# Fitting a minibinder to a putative transcriptional regulator

The surface covered by this binder is built mainly from β-strands, bordered by loops and a little of one helix. It mixes exposed nonpolar side chains with glutamates and arginines, so a partner meets both greasy patches and charges of either sign. It belongs to our target, a putative transcriptional regulator from Actinomycetes.

Target sequence: MGGFGPLERVVMDIVWDAAEPVTVRAVTEALDDRDLAYTTISTVLQKLFDKGWLERERIGRVWFYRAAVGRSDYAARVMHEALHESGGTRSTLLRFVDAMSDEEARMLRDLLSDGGGREDRGDSGDGGYSGGGRP

Starting minibinder, 71 residues: MSIEEMVKRVEKVLKKYLKEKEWEAIIEVARKYAGGSAEKFLRNVKHFLRVMAEDGELDKEIVKKILKELE

The two are predicted to dock like this:
């Protein structure tokens, strides 16, 4: 997995699941293990921000964090990185597709045949696969 | 209610109690995360106020008054 270390992933999941921007304290409290130091969580949040996974805003002396990259966009980046590093993009894609259920394979096929997400025009301007091609 | 109407409503309330730098920052960040939703904007404002009171950045009694006026 080319994205996150174990603690980074746990923290990202908390941020992705939060309804509102979170503070270091909120993330620290959200973890079942309160033995983790505040400064440890602060460092992880800063690293994730520096890497571009989080945005942050300061109100007074309090930093509020939220995801800069959504869960689906993160997943897409990880998939692209794995393809790039495999050295055999075609063979890797074949294995990926072979592992899919028939329904998932049909969904992918529809997306690639330019189901409505062709981006032929503005209503498909998403930064990834277009949902409009879905049957 | 539109987000623009909600922003003006919240601004009027916050101005009574908070310094310009404080209420501008709260509104700016709350709006940025709201995605155009007045409901989300108000929820964000209340969230930031509660957190800042818990952290000691804002007076808890002042925040209680603000939250009551925003009900």

All structures and binding effects here are computed predictions, and none has been measured in an experiment.

The binder faces the target with its second and third helices and a following loop. Each trial makes one mutation in the incumbent, the best design so far, and is compared with it. Mutations always refer to the binder. Both chains have a Glu57, so watch which is meant.

## Trial 1: Phe48→Leu

Phe48→Leu — predicted call: far worse. In the incumbent, this helix 3 phenylalanine rests against the target's Pro21, Ile59 and Phe64. With leucine, the binder cannot be placed reliably, so there are no new contacts to read. Leucine is also hydrophobic, which suggests that the size and flat face of the ring matter. Phe48 stays.

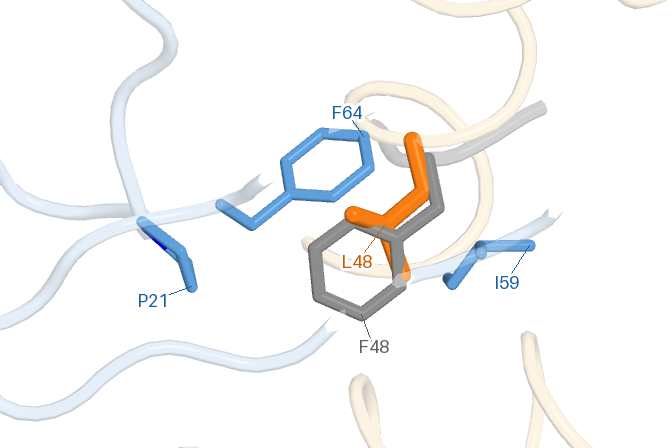
Phe48→Leu, with the old side chain in gray, the new one in orange, and the target's Pro21, Ile59 and Phe64 in blue. These views use one predicted model apiece and draw its polar contacts as dashes; the text goes by what most predictions agree on, which may be fewer bonds.

## Trial 2: His47→Glu

Our model estimates that His47→Glu greatly diminishes binding. His47, on helix 3, lies against the target's Glu20 and hydrogen-bonds to the backbone of its Pro21. The mutant has no dependable bound arrangement. A likely reason is that glutamate puts negative charge beside Glu20 and cannot donate a hydrogen bond. We keep His47.

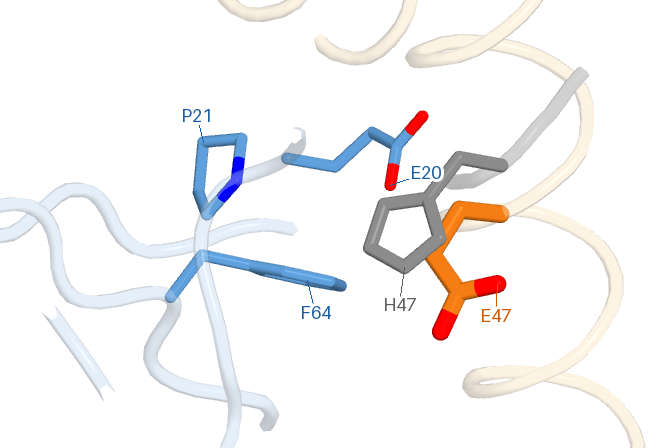
His47→Glu beside the target's Glu20, Pro21 and Phe64.

## Trial 3: Lys32→Ala

The verdict on Lys32→Ala is reduced predicted binding. From helix 2, the lysine lies along the target's Glu57 and forms a salt bridge with it. Alanine does neither and only grazes the target's Arg66. The lost reach and charge probably explain the decline, and the incumbent stands.

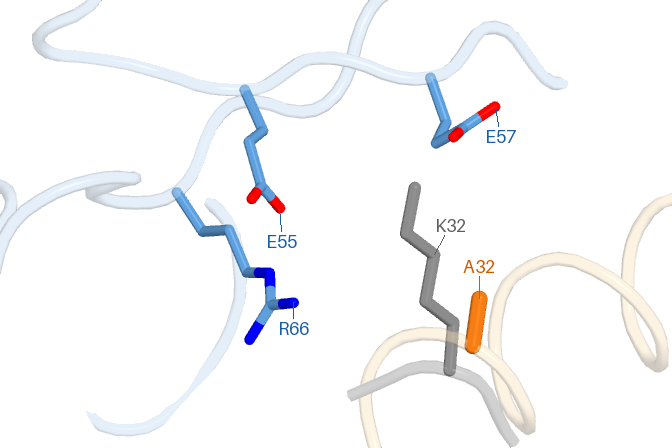
Lys32→Ala with the target's Glu55, Glu57 and Arg66.

## Trial 4: His47→Asn

Against this target, His47→Asn is predicted to be unfavorable. Asparagine preserves both the contact with the target's Glu20 and the hydrogen bond to its Pro21 backbone, while the binder's Glu57 gains contact with the target's Gly60. These contacts do not explain the loss. A neutral hydrogen-bond donor costs less than glutamate, but histidine remains our choice.

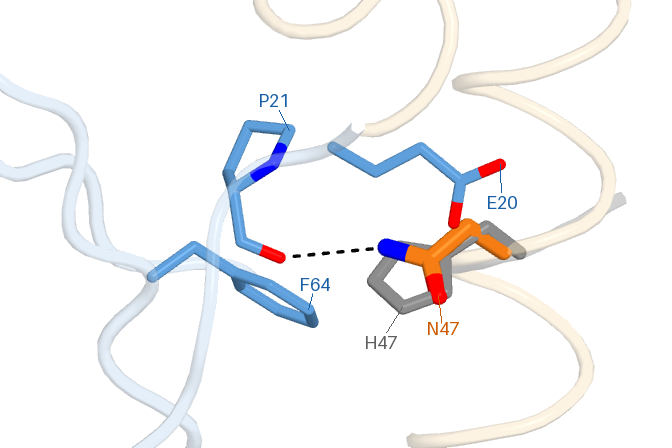
His47→Asn near the target's Glu20, Pro21 and Phe64.

## Trial 5: Val29→Arg

Val29→Arg — computed call: far worse. Valine, on helix 2, nestles against the target's Glu57 and Ile59, whereas arginine leaves the binder's position uncertain. Despite the nearby acid, a long, charged side chain seems a poor substitute for compact nonpolar packing. Val29 is retained.

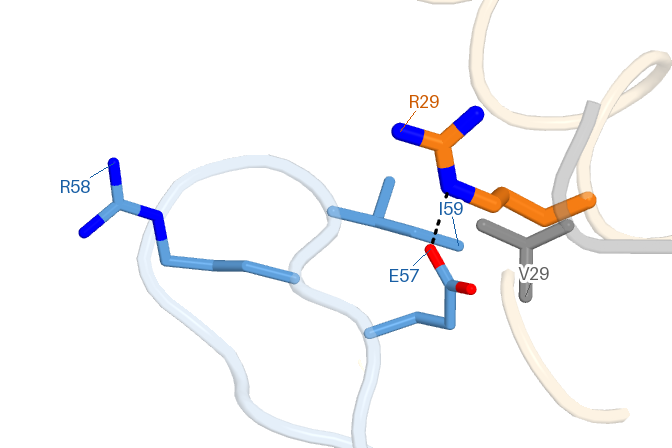
Val29→Arg alongside the target's Glu57, Arg58 and Ile59.

## Trial 6: Ile26→Trp

Our model estimates that Ile26→Trp sharply weakens binding. This helix 2 isoleucine only brushes the target's Ile59, yet tryptophan yields no trustworthy complex. The large ring may crowd the interface or disturb the binder's own packing, though the contacts cannot tell us. We discard the mutation.

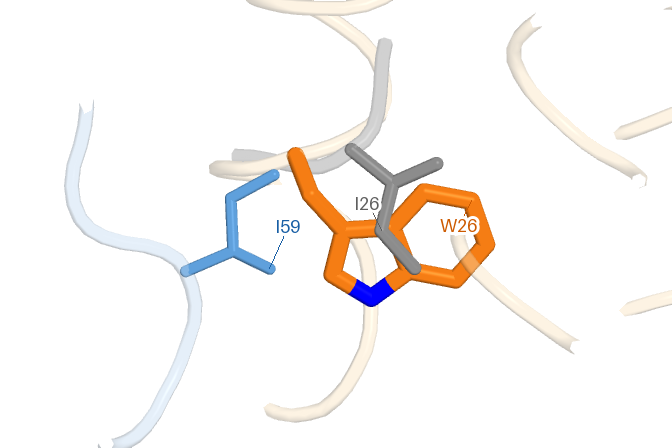
Ile26→Trp next to the target's Ile59.

## Trial 7: Val29→Lys

The modelled verdict on Val29→Lys is reduced binding. Lysine keeps valine's contacts with the target's Glu57 and Ile59 and adds a salt bridge to that glutamate. The binder's Tyr33 gains a hydrogen bond to the same glutamate but loses contact with the target's Pro21, and the binder's Glu57 meets the target's Gly60.

Lysine does less harm than arginine, but both suggest that a long, positive side chain costs more here than a charge pair repays. Valine stays.

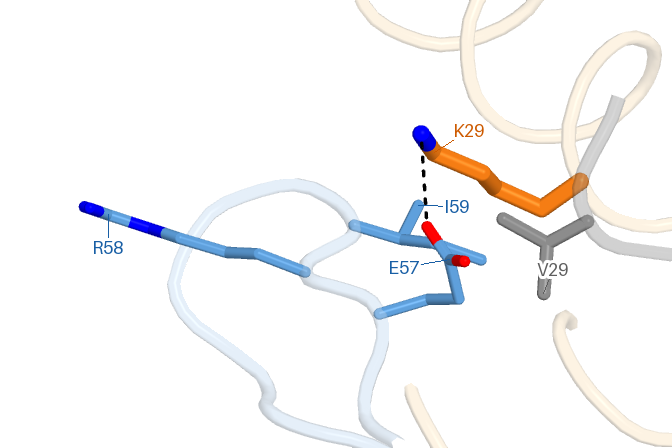
Val29→Lys with the target's Glu57, Arg58 and Ile59.

## Trial 8: Met52→Phe

For this target, Met52→Phe is computed to be unfavorable. The helix 3 methionine touches the target's Ile59. Phenylalanine also reaches its Val62 and Phe64, while the binder's Asp55 loses contact with Val62. Touching more residues need not mean fitting better: a flexible methionine may suit this space more than a rigid ring. The starting design remains the incumbent.

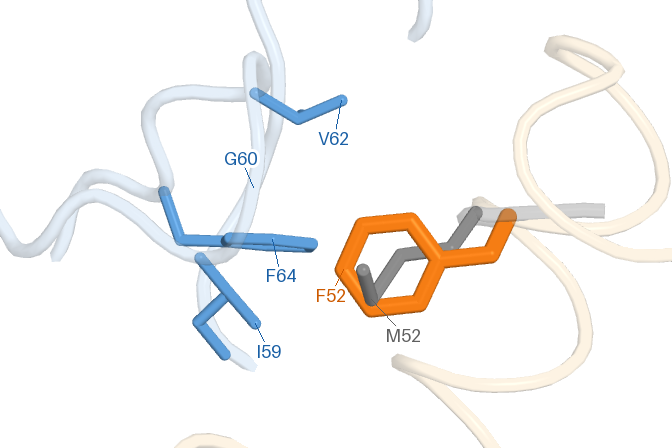
Met52→Phe among the target's Ile59, Gly60, Val62 and Phe64.

## Trial 9: Gly35→Asp

Gly35→Asp — predicted call: better. Glycine, in the loop between helices 2 and 3, has no lasting contact with the target. Aspartate forms a salt bridge with the target's Arg66. The binder's Tyr33 also gains hydrogen bonds, to the backbone of the target's Phe64 and from its own backbone to Arg66.

The charge pair plausibly steadies this part of the interface, enough to outweigh the binder's Lys40 now lying near the similarly charged Arg66. The Asp35 design becomes the incumbent.

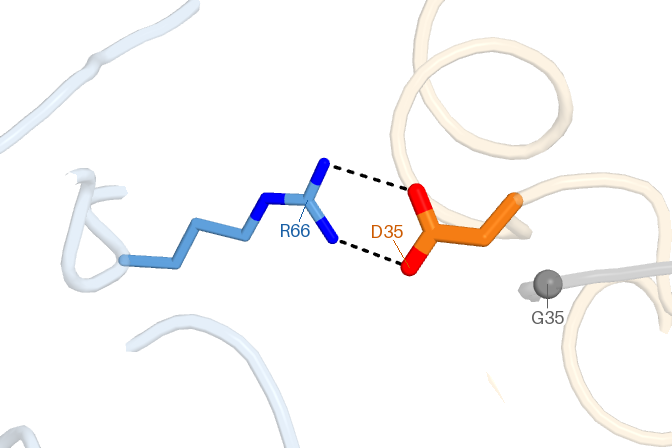
Gly35→Asp and the target's Arg66.

## Trial 10: Val51→Phe

Our model estimates that Val51→Phe severely diminishes binding. Valine, on helix 3, sits against the target's Phe64, and phenylalanine extends that contact to the target's Thr23 and Ala26. The binder's Met52 and Glu57 gain packing too, but its Tyr33 loses hydrogen bonds to the target's Arg66 and to the backbone of the target's Glu57 and Phe64. The extra bulk may shift the binder and loosen helix 2. We keep Val51.

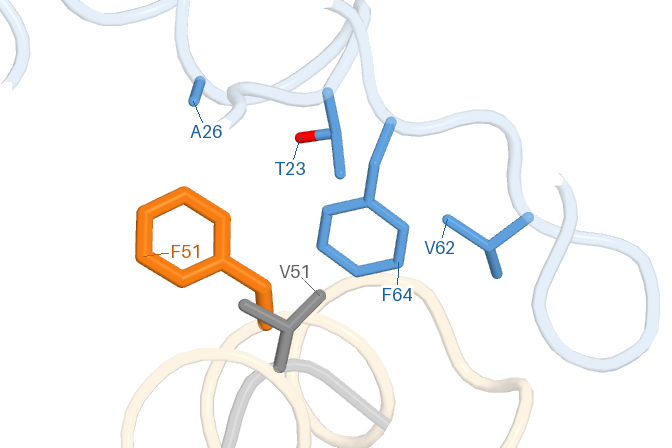
Val51→Phe with the target's Thr23, Ala26, Val62 and Phe64.

## Trial 11: Phe48→Tyr

The verdict on Phe48→Tyr is weaker predicted binding. Tyrosine still meets the target's Ile59 and Phe64 and adds a hydrogen bond to Arg66, but it gives up Pro21. The binder's Tyr33 also leaves Pro21, and trades its bonds to the target's backbone at Glu57 and Phe64 for one to that glutamate's side chain. Together with leucine, this suggests that the site prefers an aromatic ring without a polar tip. Phe48 holds its place.

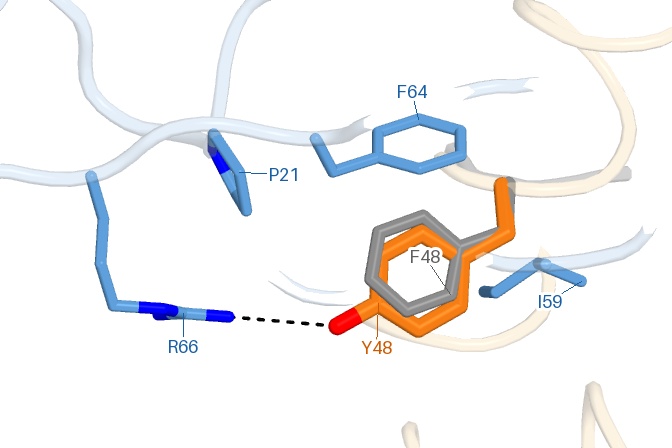
Phe48→Tyr amid the target's Pro21, Ile59, Phe64 and Arg66.

## Trial 12: Lys40→Gln

On this target, Lys40→Gln has essentially no predicted effect. Glutamine removes the positive charge that this helix 3 position held near the target's Arg66, and hydrogen-bonds to the backbone of the target's Ala19. However, the binder's Tyr33 loses its bond to the target's Phe64 backbone, and the binder's Arg43 stops packing against the target's Glu20. Gains and losses may cancel, and Lys40 remains.

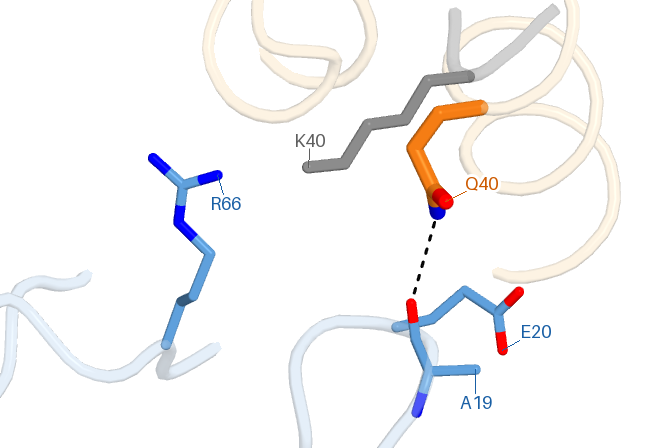
Lys40→Gln near the target's Ala19, Glu20 and Arg66.

## Trial 13: Tyr33→Trp

Tyr33→Trp — modelled call: better. This helix 2 tyrosine contacts the target's Pro21, Glu55, Glu57 and Arg66. Tryptophan keeps those neighbors and spreads onto Arg56, Phe64 and Tyr65. A hydrogen bond to the target's Glu55 replaces those to its Glu57 and Phe64 backbone, while the bond from the binder's backbone to Arg66 survives.

The broad indole ring probably covers the strands more fully while still offering a hydrogen-bond donor. The new incumbent carries both Trp33 and Asp35.

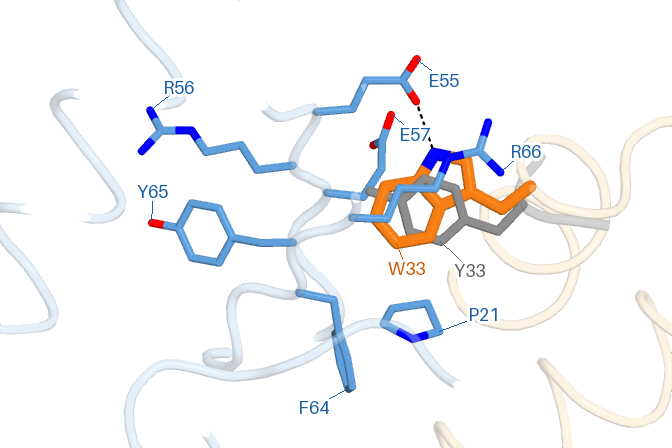
Tyr33→Trp with the target's Pro21, Glu55, Arg56, Glu57, Phe64, Tyr65 and Arg66.

## Trial 14: Asn44→Tyr

Our model estimates that Asn44→Tyr leaves binding about the same. Asparagine, on helix 3, skims the target's Glu20 and Pro21, and tyrosine settles against both. The binder's Arg43 gains a hydrogen bond to the target's Ala19 backbone.

Meanwhile, the binder's Trp33 loses the target's Tyr65, and the target's Arg66 loses both its salt bridge with the binder's Asp35 and its closeness to Lys40. The exchange appears roughly even, so we keep Asn44.

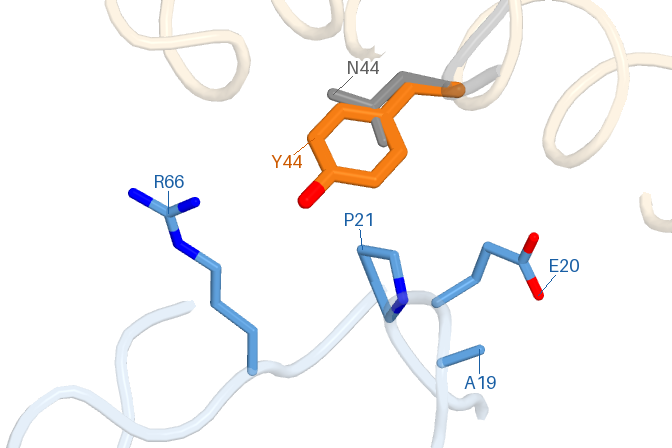
Asn44→Tyr beside the target's Ala19, Glu20, Pro21 and Arg66.

## Trial 15: Arg43→Lys

The computed verdict on Arg43→Lys is essentially unchanged binding. Either side chain reaches from helix 3 to lie against the target's Glu20. Both are long and positive, so arginine's particular head group seems to add little. Arg43 stays.

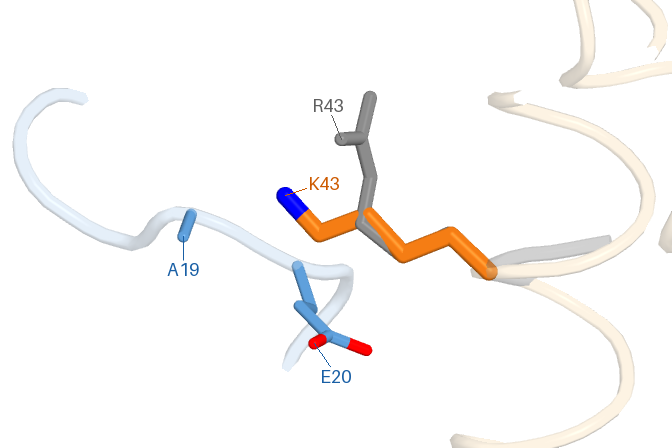
Arg43→Lys with the target's Ala19 and Glu20.

## Trial 16: Glu57→Asp

Against the target, the binder's Glu57→Asp is predicted to have little effect. This loop glutamate packs against the target's Arg61, forms a salt bridge with it and hydrogen-bonds to its backbone. The shorter aspartate drops the packing but keeps the polar interactions, which may be what counts here. The incumbent retains glutamate.

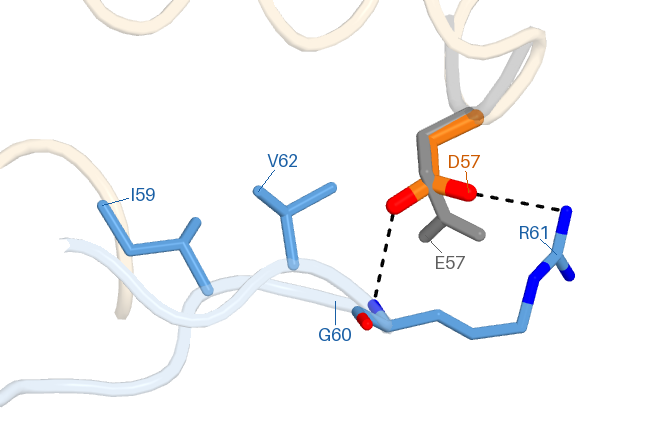
The binder's Glu57→Asp by the target's Ile59, Gly60, Arg61 and Val62.

## Trial 17: Lys32→Trp

Lys32→Trp — predicted call: worse. Lysine's packing and salt bridge with the target's Glu57 give way to a glancing contact. Small alanine and large tryptophan both fall short here, which points to the charge pair as lysine's likely contribution. Lys32 is kept.

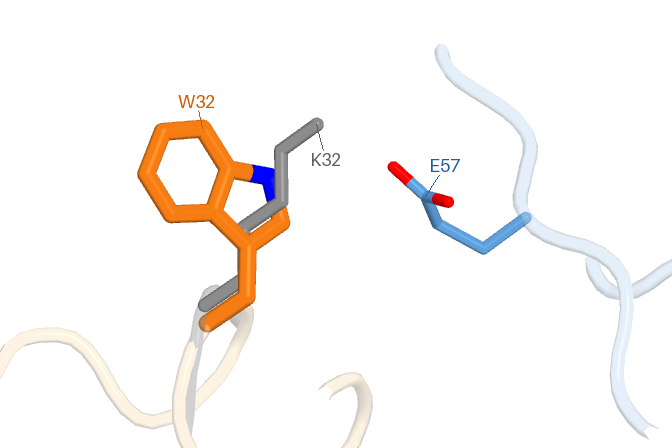
Lys32→Trp and the target's Glu57.

## Trial 18: Glu54→Gly

Our model estimates that Glu54→Gly does not appreciably change binding. In the incumbent, this helix 3 glutamate forms a salt bridge with the target's Arg25, which glycine hardly reaches. The bridge may be dispensable because the binder's Asp55 pairs with the same arginine. The mutation is not carried forward.

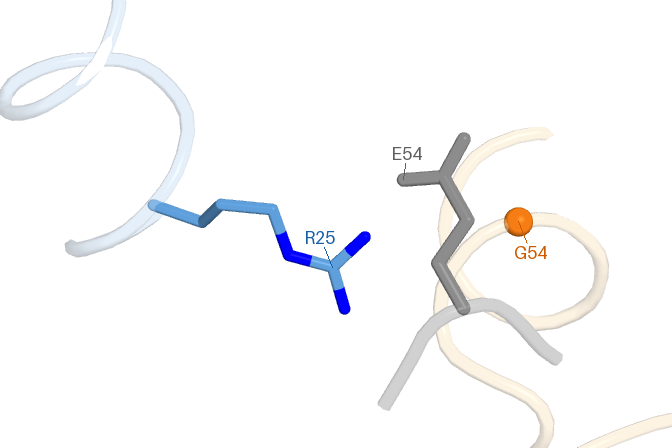
Glu54→Gly near the target's Arg25.

## Trial 19: Glu54→Ala

The verdict on Glu54→Ala is about the same predicted binding. Alanine loses the bridge to the target's Arg25 and makes no persistent contact in its place. Since alanine generally favors helices much more than glycine does, their similar outcomes suggest a tolerant position. Glu54 remains.

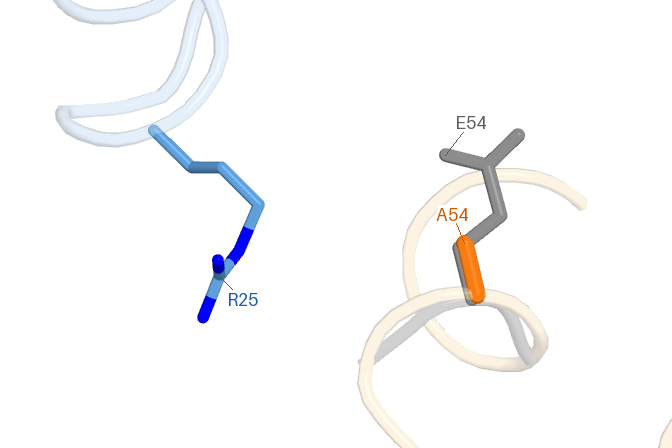
Glu54→Ala beside the target's Arg25.

## The final design

The best design overall is the one from trial 13, combining Gly35→Asp and Tyr33→Trp. It is predicted to bind far better than the starting design, and its interface is modelled with confidence.

Final sequence: MSIEEMVKRVEKVLKKYLKEKEWEAIIEVARKWADGSAEKFLRNVKHFLRVMAEDGELDKEIVKKILKELE

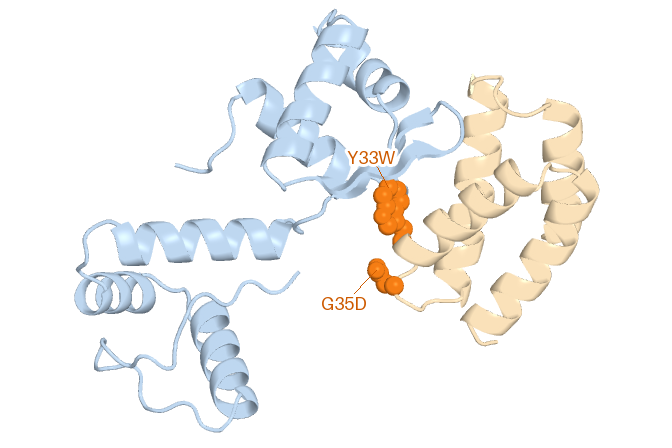
The whole final complex, with the target in pale blue, the binder in pale orange, and the side chains from Tyr33→Trp and Gly35→Asp as orange spheres.

## What this target wants from a binder

The predictions favor closely fitted nonpolar side chains over the target's Pro21, Ile59 and Phe64. On the binder, that means phenylalanine at 48, compact valines at 29 and 51, and flexible methionine at 52. Position 33 benefits from a larger ring, with tryptophan lying across the strands and hydrogen-bonding to the target's Glu55.

Around this center, they favor complementary polar groups: aspartate at 35 for the target's Arg66, lysine at 32 for its Glu57, and histidine at 47 for its Glu20 and Pro21. Either acid serves at binder position 57, opposite the target's Arg61, and either arginine or lysine serves at 43. Binder positions 40, 44 and 54 tolerate the substitutions tried.

The predictions argue against bulky rings at binder positions 26, 51 and 52, long positive side chains at 29, removing the charge at 32, leucine or tyrosine at 48, and asparagine or especially glutamate at 47. Several of these mutations add contacts yet lower predicted binding, so judge each new contact together with what it displaces elsewhere.